# Mutations in a nanobody designed against a Hyphomicrobiales immunity protein

The target was a contact-dependent growth inhibition system immunity protein from Hyphomicrobiales.

Target sequence: MTERFATLEQLLGGYFHQDWDIAGETDIDVILAFRQEESAGLVNDLMSEIDLLLQLNASDPSKIDDILASLGCEYYYQSAGLTGFSWLERVRSLLASPEPQPPSS

Starting nanobody, numbered sequentially along the chain: QVQLQESGGGLVQAGGSLRLSCTTSGRTSSITILSWFRQAPGEEREFVGAISLSGGNTYYADSVKGRFTISRDNAKNTFYLQMNSLKTEDTAVYYCAAFAGLPDTPGGPGAYWGQGTQVTVSS

Every structure and every effect on binding described here was estimated by computation, and none was measured.

## Round 1

Incorporating p.Thr32Val + p.Pro103Ser was predicted to reduce affinity, so the starting design remained the template, the best design so far. In the binder, Thr32 of CDR1 had hydrogen-bonded to target Asp51, and Pro103 of CDR3 had rested against target Ser93 and Ala96. The variant could not be placed reliably on the target. Losing either the threonine hydroxyl or the rigid proline ring could have been responsible.

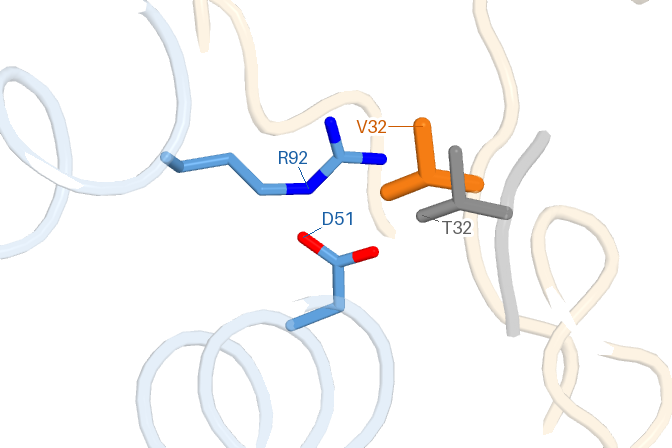
The p.Thr32Val mutation, with the old side chain in gray, the new one in orange, and target Asp51 and Arg92 in blue. In every panel, a dashed line is a polar contact in that particular model; only those that persist from model to model count as bonds in the text.

## Round 2

The change was p.Thr32Val alone, and its predicted effect was a looser hold on the target. No dependable model of the complex emerged. Valine resembles threonine in shape but carries a methyl in place of the hydroxyl, which suggested that the hydrogen bond to target Asp51 mattered.

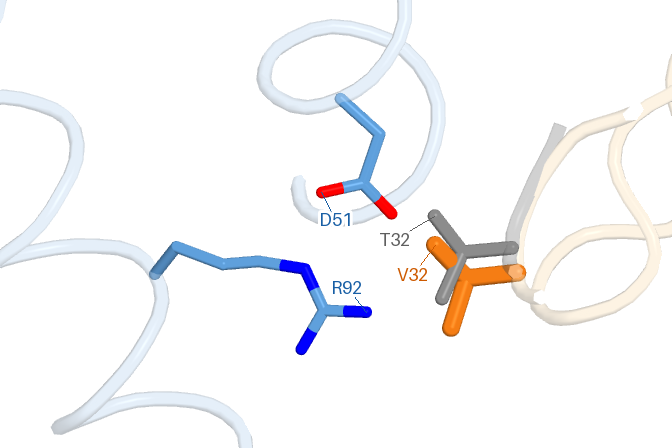
The p.Thr32Val mutation with target Asp51 and Arg92.

## Round 3

With p.Ile33Val, the binder was predicted to hold the target less firmly. Its CDR1 residue Ile33 had lain against target Asp51 and Leu52, whereas the valine's placement was uncertain. Shortening the side chain by one carbon probably left this helical surface less well covered.

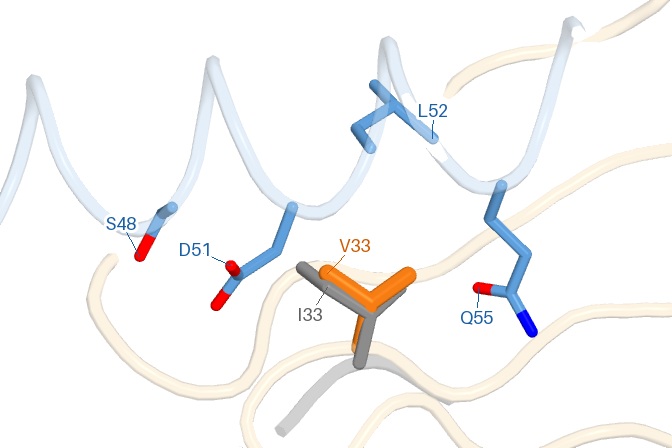
The p.Ile33Val mutation with target Ser48, Asp51, Leu52 and Gln55.

## Round 4

Relative to the template, p.Ser52Thr + p.Leu102Val weakened the computed interaction. Binder Ser52 in CDR2 had hydrogen-bonded to target Ser48, while binder Leu102 in CDR3 had only grazed target Arg92. The added methyl at position 52 may have disturbed the hydrogen bond, but the binding mode was unresolved and neither mutation was tested alone.

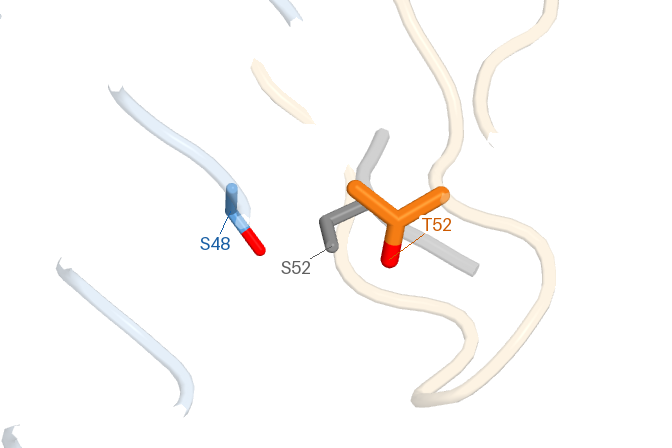
The p.Ser52Thr mutation with target Ser48.

## Round 5

Incorporating p.Ser54Ile + p.Phe99Leu was predicted to boost affinity, and this variant became the template. In the binder's CDR2, Ser54 had scarcely reached target Asn44 and Ser48, whereas Ile54 settled against target Asn44 and Met47. In CDR3, Leu99 kept the phenylalanine's contacts with target Asp51 and Gln55 but not Leu54. Binder Pro103 also lost contact with target Ala96. Nonpolar packing between isoleucine and methionine plausibly outweighed these losses, although the gain could be assigned only to the pair.

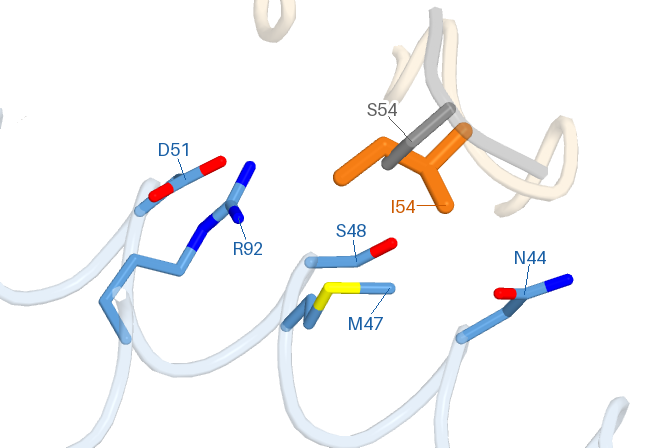
The p.Ser54Ile mutation with target residues including Asn44, Met47 and Ser48.

## Round 6

The change was p.Ile54Asn + p.Asn57Tyr, and the modelled hold became far looser, with no trustworthy placement of the binder. Both sites lay in CDR2. A polar amide replaced the isoleucine that had met target Asn44 and Met47, and a bulky ring replaced the asparagine that had hydrogen-bonded to target Asp45. Either could have unseated the loop.

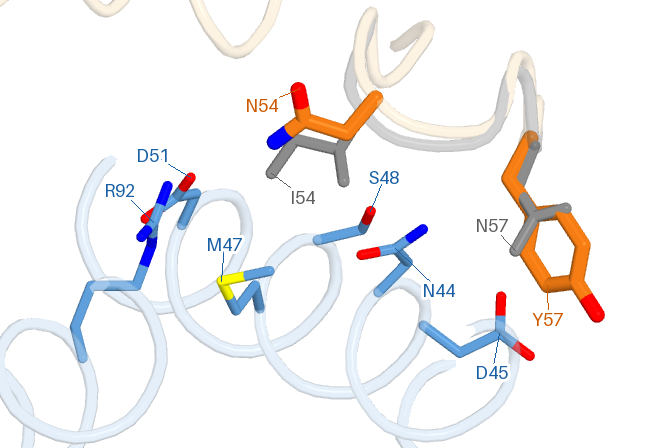
The p.Ile54Asn + p.Asn57Tyr variant laid onto the template's pose, with target Asn44, Asp45 and Met47.

## Round 7

With p.Tyr59His + p.Gly108Asn, the binder was expected to hold the target much less firmly. Its Tyr59 in CDR2 had leaned on target Arg4 and Leu52, and its Gly108 in CDR3 had brushed target Glu89. The new contacts could not be established. The smaller, more polar histidine ring might have covered the leucine poorly, or CDR3 might have needed glycine's flexibility.

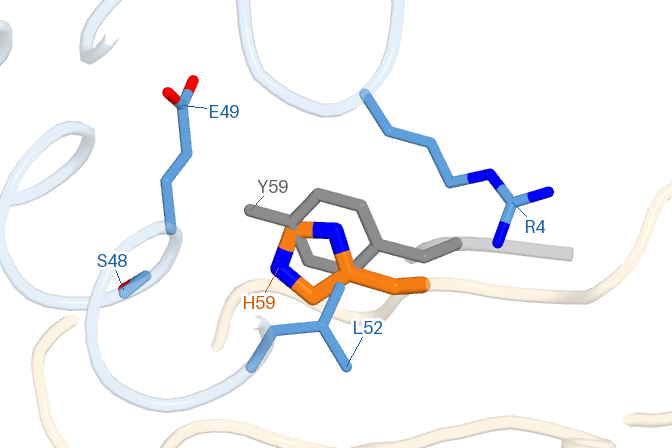
The p.Tyr59His mutation with target Arg4, Ser48, Glu49 and Leu52.

## Round 8

Relative to the template, p.Gly55Lys made the predicted interaction far weaker and left its geometry uncertain. Binder Gly55 in CDR2 had made only marginal contact with target Ser48, so lost contacts did not explain the result. The loop may have required glycine's backbone freedom or lacked room for a long side chain.

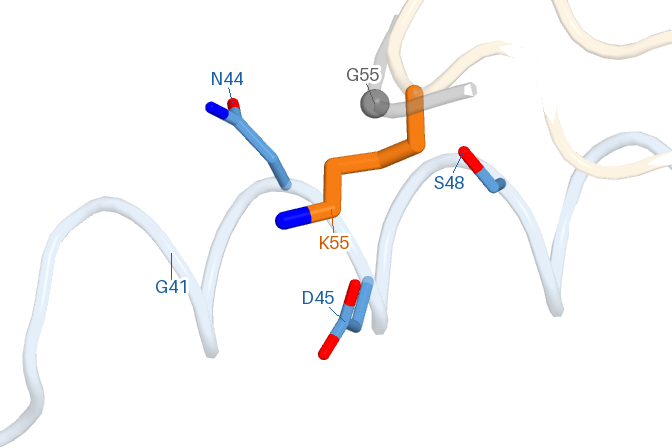
The p.Gly55Lys mutation with target Gly41, Asn44, Asp45 and Ser48.

## Round 9

Incorporating p.Ile54Pro was predicted to reduce affinity sharply, and no reliable complex was obtained. Proline constrains the backbone and projects less far than isoleucine. It may therefore have distorted CDR2 while giving up the packing against target Asn44 and Met47.

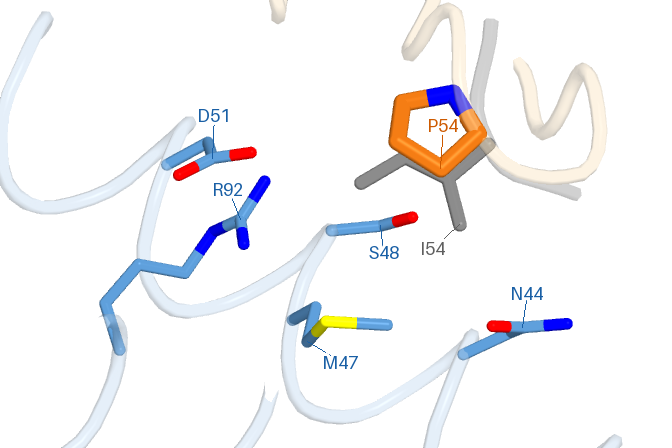
The p.Ile54Pro mutation with target residues including Asn44 and Met47.

## Round 10

The change was p.Thr32His, and its computed effect was a much looser hold, without a well-defined bound orientation. Histidine can donate a hydrogen bond, as binder Thr32 had done to target Asp51, but its stiff ring probably could not present the donor in a suitable place. Polarity alone appeared insufficient here.

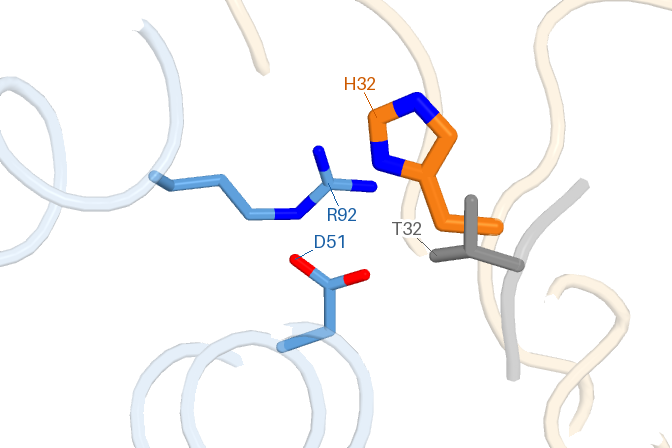
The p.Thr32His mutation with target Asp51 and Arg92.

## Round 11

With p.Ile33Arg + p.Ser35Thr, the binder was predicted to hold the target far less firmly. In the template's CDR1, Ile33 had sat against target Asp51, and Ser35 had hydrogen-bonded to target Gln55. Neither replacement could be located with confidence. Despite the nearby acid, arginine may have been too large for a closely packed site, or threonine's methyl may have misaligned its hydroxyl.

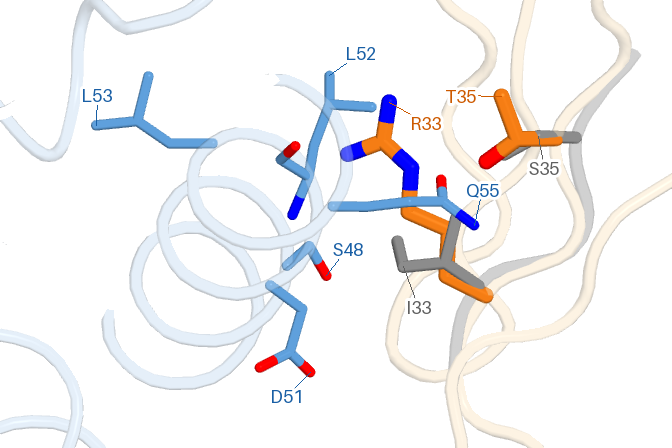
The p.Ile33Arg + p.Ser35Thr variant laid onto the template's pose, with target Asp51, Leu52 and Gln55.

## Round 12

Relative to the template, p.Ile54Val + p.Ala98Asn greatly weakened the modelled interaction, and the interface was left unresolved. Valine at binder position 54 offered less reach toward target Asn44 and Met47. Binder Ala98 in CDR3 had only skimmed target Gln55, and a larger residue there might have caused crowding. The two effects could not be separated.

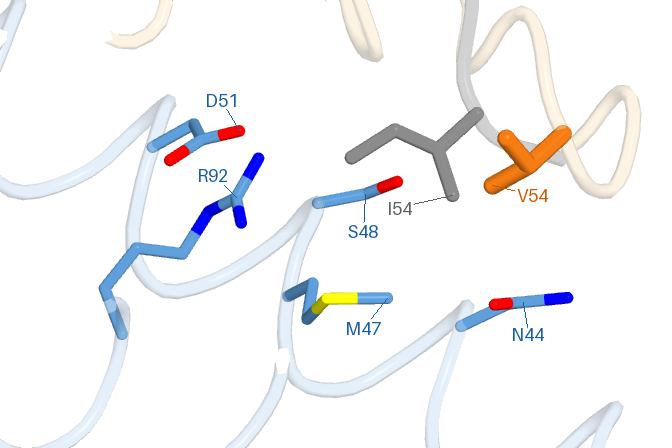
The p.Ile54Val mutation with target residues including Asn44 and Met47.

## Round 13

Incorporating p.Ala98Asp + p.Pro103Asn was expected to reduce affinity greatly. In the binder's CDR3, Ala98 had lightly touched target Gln55, and Pro103 had rested on target Ser93. The variant yielded no credible bound structure. Burying a charge at position 98 or relaxing the loop at position 103 could have accounted for the loss.

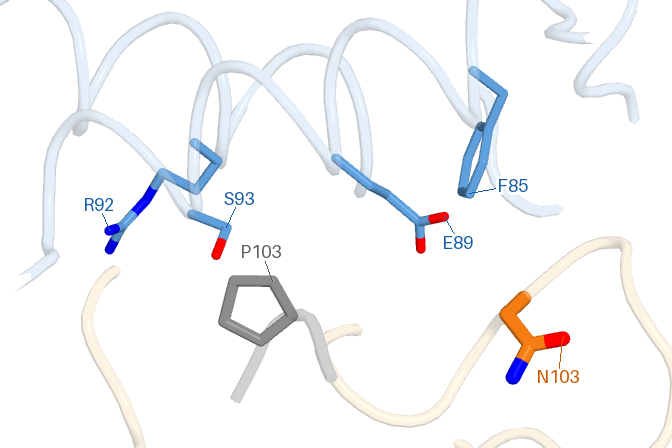
The p.Pro103Asn mutation, with the variant laid onto the template's pose, and target Phe85, Glu89, Arg92 and Ser93.

## Round 14

The change was p.Ser52Gln, and the predicted hold was far looser. The hydrogen bond from binder Ser52 to target Ser48 had joined two short residues. Although its placement remained unknown, glutamine was probably too long to reproduce that bond without pushing CDR2 away from the helix.

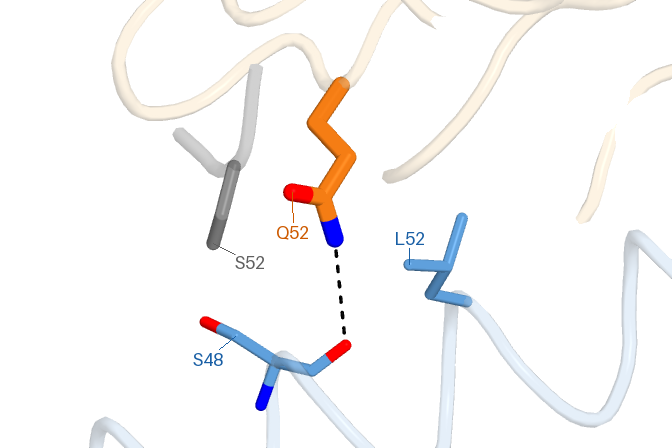
The p.Ser52Gln mutation with target Ser48 and Leu52.

## Round 15

With p.Asn57Asp + p.Tyr59Phe, the binder was computed to hold the target much less firmly and could not be positioned reliably. Its Asn57 had hydrogen-bonded to target Asp45, and aspartate would be expected to replace that bond with charge repulsion. Phenylalanine at position 59 retained the ring that had met target Arg4 and Leu52, but a cost from the missing hydroxyl could not be excluded.

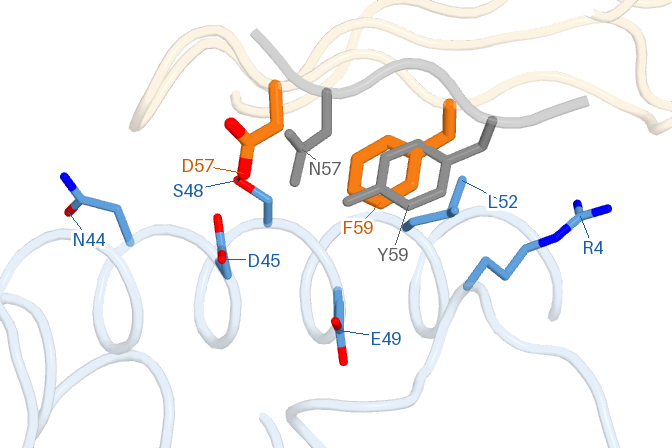
The p.Asn57Asp + p.Tyr59Phe mutations with target residues including Arg4, Asp45 and Leu52.

## Round 16

Relative to the template, p.Ser52Tyr + p.Pro103Val made the predicted interaction much weaker, with no clear binding mode. The binder lost the serine that had bonded to target Ser48 and the proline that had contacted target Ser93. Tyrosine, like threonine and glutamine before it, enlarged position 52, consistent with a cramped site, though the CDR3 mutation may also have contributed.

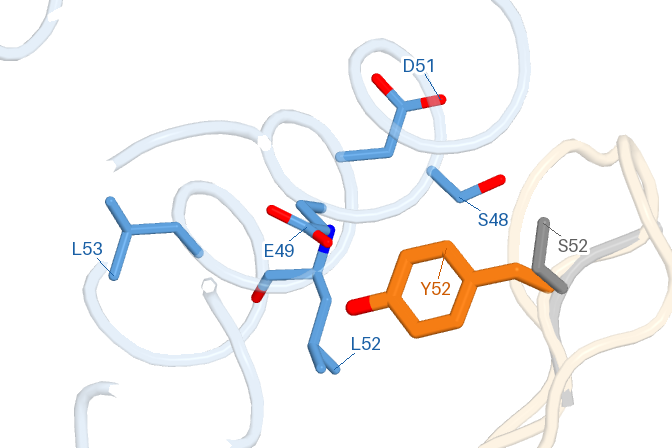
The p.Ser52Tyr mutation, with the variant laid onto the template's pose, and target residues including Ser48, Glu49 and Leu52.

## Round 17

Incorporating p.Thr32Arg + p.Ala97Asn was predicted to boost affinity, and both mutations entered the template. Where binder Thr32 had hydrogen-bonded to target Asp51, Arg32 formed salt bridges with target Asp51 and Glu89 and lay against target Asp51 and Arg92. The two acids presumably offset the closeness of the positively charged arginines.

In the binder's CDR3, Asn97 turned alanine's glancing contact with target Gln55 into a hydrogen bond. Binder Ile33 also gained contact with target Gln55, and framework Phe47 with target Met1. This comparison alone could not apportion the benefit.

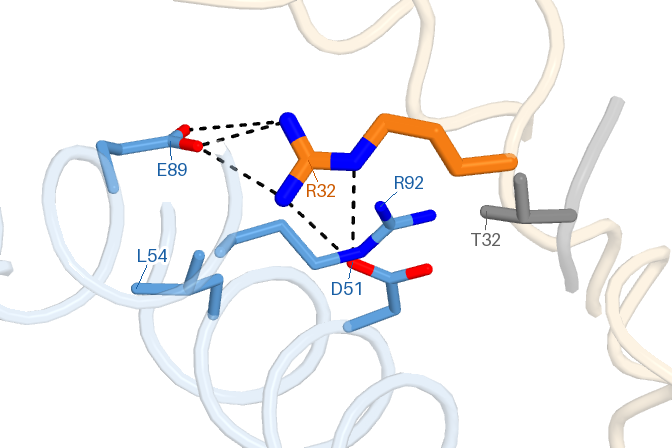
The p.Thr32Arg mutation with target Asp51, Leu54, Glu89 and Arg92.

## Round 18

The change was p.Arg32Ile + p.Tyr59Leu, and the modelled hold was far looser, with no dependable structure of the complex. Isoleucine at binder position 32 could not form salt bridges with target Asp51 and Glu89 and, like valine earlier, offered no polar group. Leucine at position 59 removed the ring that had contacted target Glu3 and Leu52 in this template. Both losses may have counted.

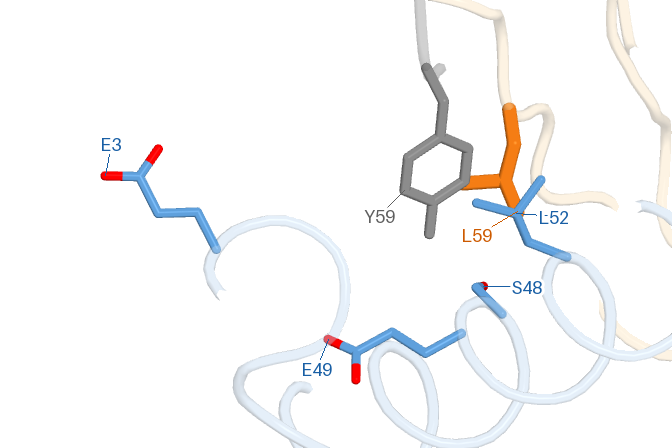
The p.Tyr59Leu mutation with target Glu3, Ser48, Glu49 and Leu52.

## Round 19

With p.Asn97Ala, the binder was predicted to hold the target more firmly, and the reversion was kept. The hydrogen bond to target Gln55 gave way to a faint contact, and binder Phe47 parted from target Met1. In exchange, the backbone of binder Tyr60 regained a hydrogen bond to target Arg4, and binder Leu99 reached target Leu54. The smaller residue may have let the wider interface seat better. Because this variant differed from the round 5 template only by p.Thr32Arg, the gain in round 17 could now be attributed to the arginine.

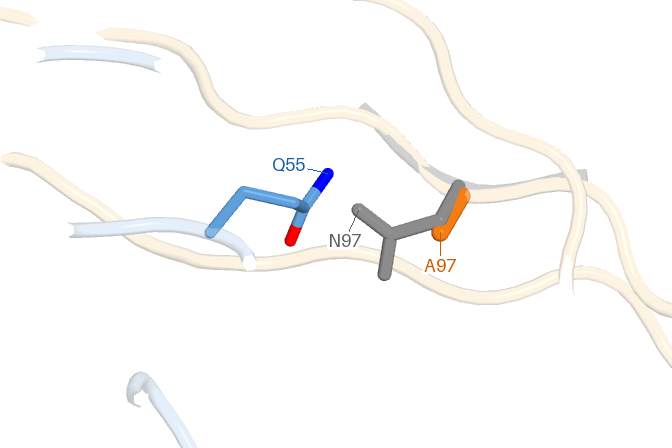
The p.Asn97Ala mutation with target Gln55.

## The best design and the target's preferences

The round 19 variant ranked highest. It carried p.Thr32Arg + p.Ser54Ile + p.Phe99Leu, had a confidently modelled interface, and was predicted to bind far better than the starting design.

Final sequence: QVQLQESGGGLVQAGGSLRLSCTTSGRTSSIRILSWFRQAPGEEREFVGAISLIGGNTYYADSVKGRFTISRDNAKNTFYLQMNSLKTEDTAVYYCAALAGLPDTPGGPGAYWGQGTQVTVSS

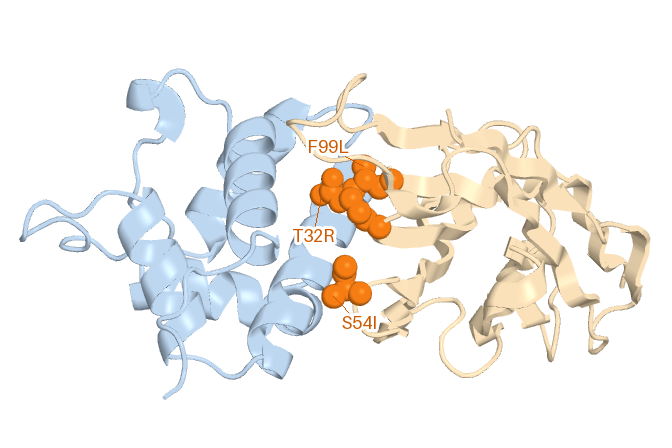
The whole final complex, with the target in pale blue, the binder in pale orange, and side chains differing from the start as orange spheres.

On this largely helical site, the predictions favored nonpolar packing combined with well-fitted polar contacts. Binder Ile33, Tyr59 and framework Phe47 covered target Leu52, while binder Phe37 and Phe47 met target Leu56. Binder Leu99 lay against target Asp51, Leu54 and Gln55, and binder Ser35 also met that glutamine. In CDR3, Pro103 and Pro109 contacted target Glu89, with Pro103 extending to target Ser93. Most of these positions were never varied alone, so their importance rested mainly on the modelled contacts.

The clearest preferences in the binder were for a long, positive arginine at 32, bridging target Asp51 and Glu89; isoleucine at 33 and 54, the latter meeting target Asn44 and Met47; a small hydroxyl at 52 for target Ser48; and glycine at 55. Paired mutations also suggested keeping a neutral hydrogen-bond donor at 57 for target Asp45, tyrosine at 59, alanine at 98 and proline at 103.

The predictions disfavored nonpolar residues or histidine at 32, shorter side chains at 33 and 54, bulk at 52 or 55, and probably an acid at 57. At position 97 they favored alanine over asparagine, indicating that an added hydrogen bond could cost more elsewhere than it contributed.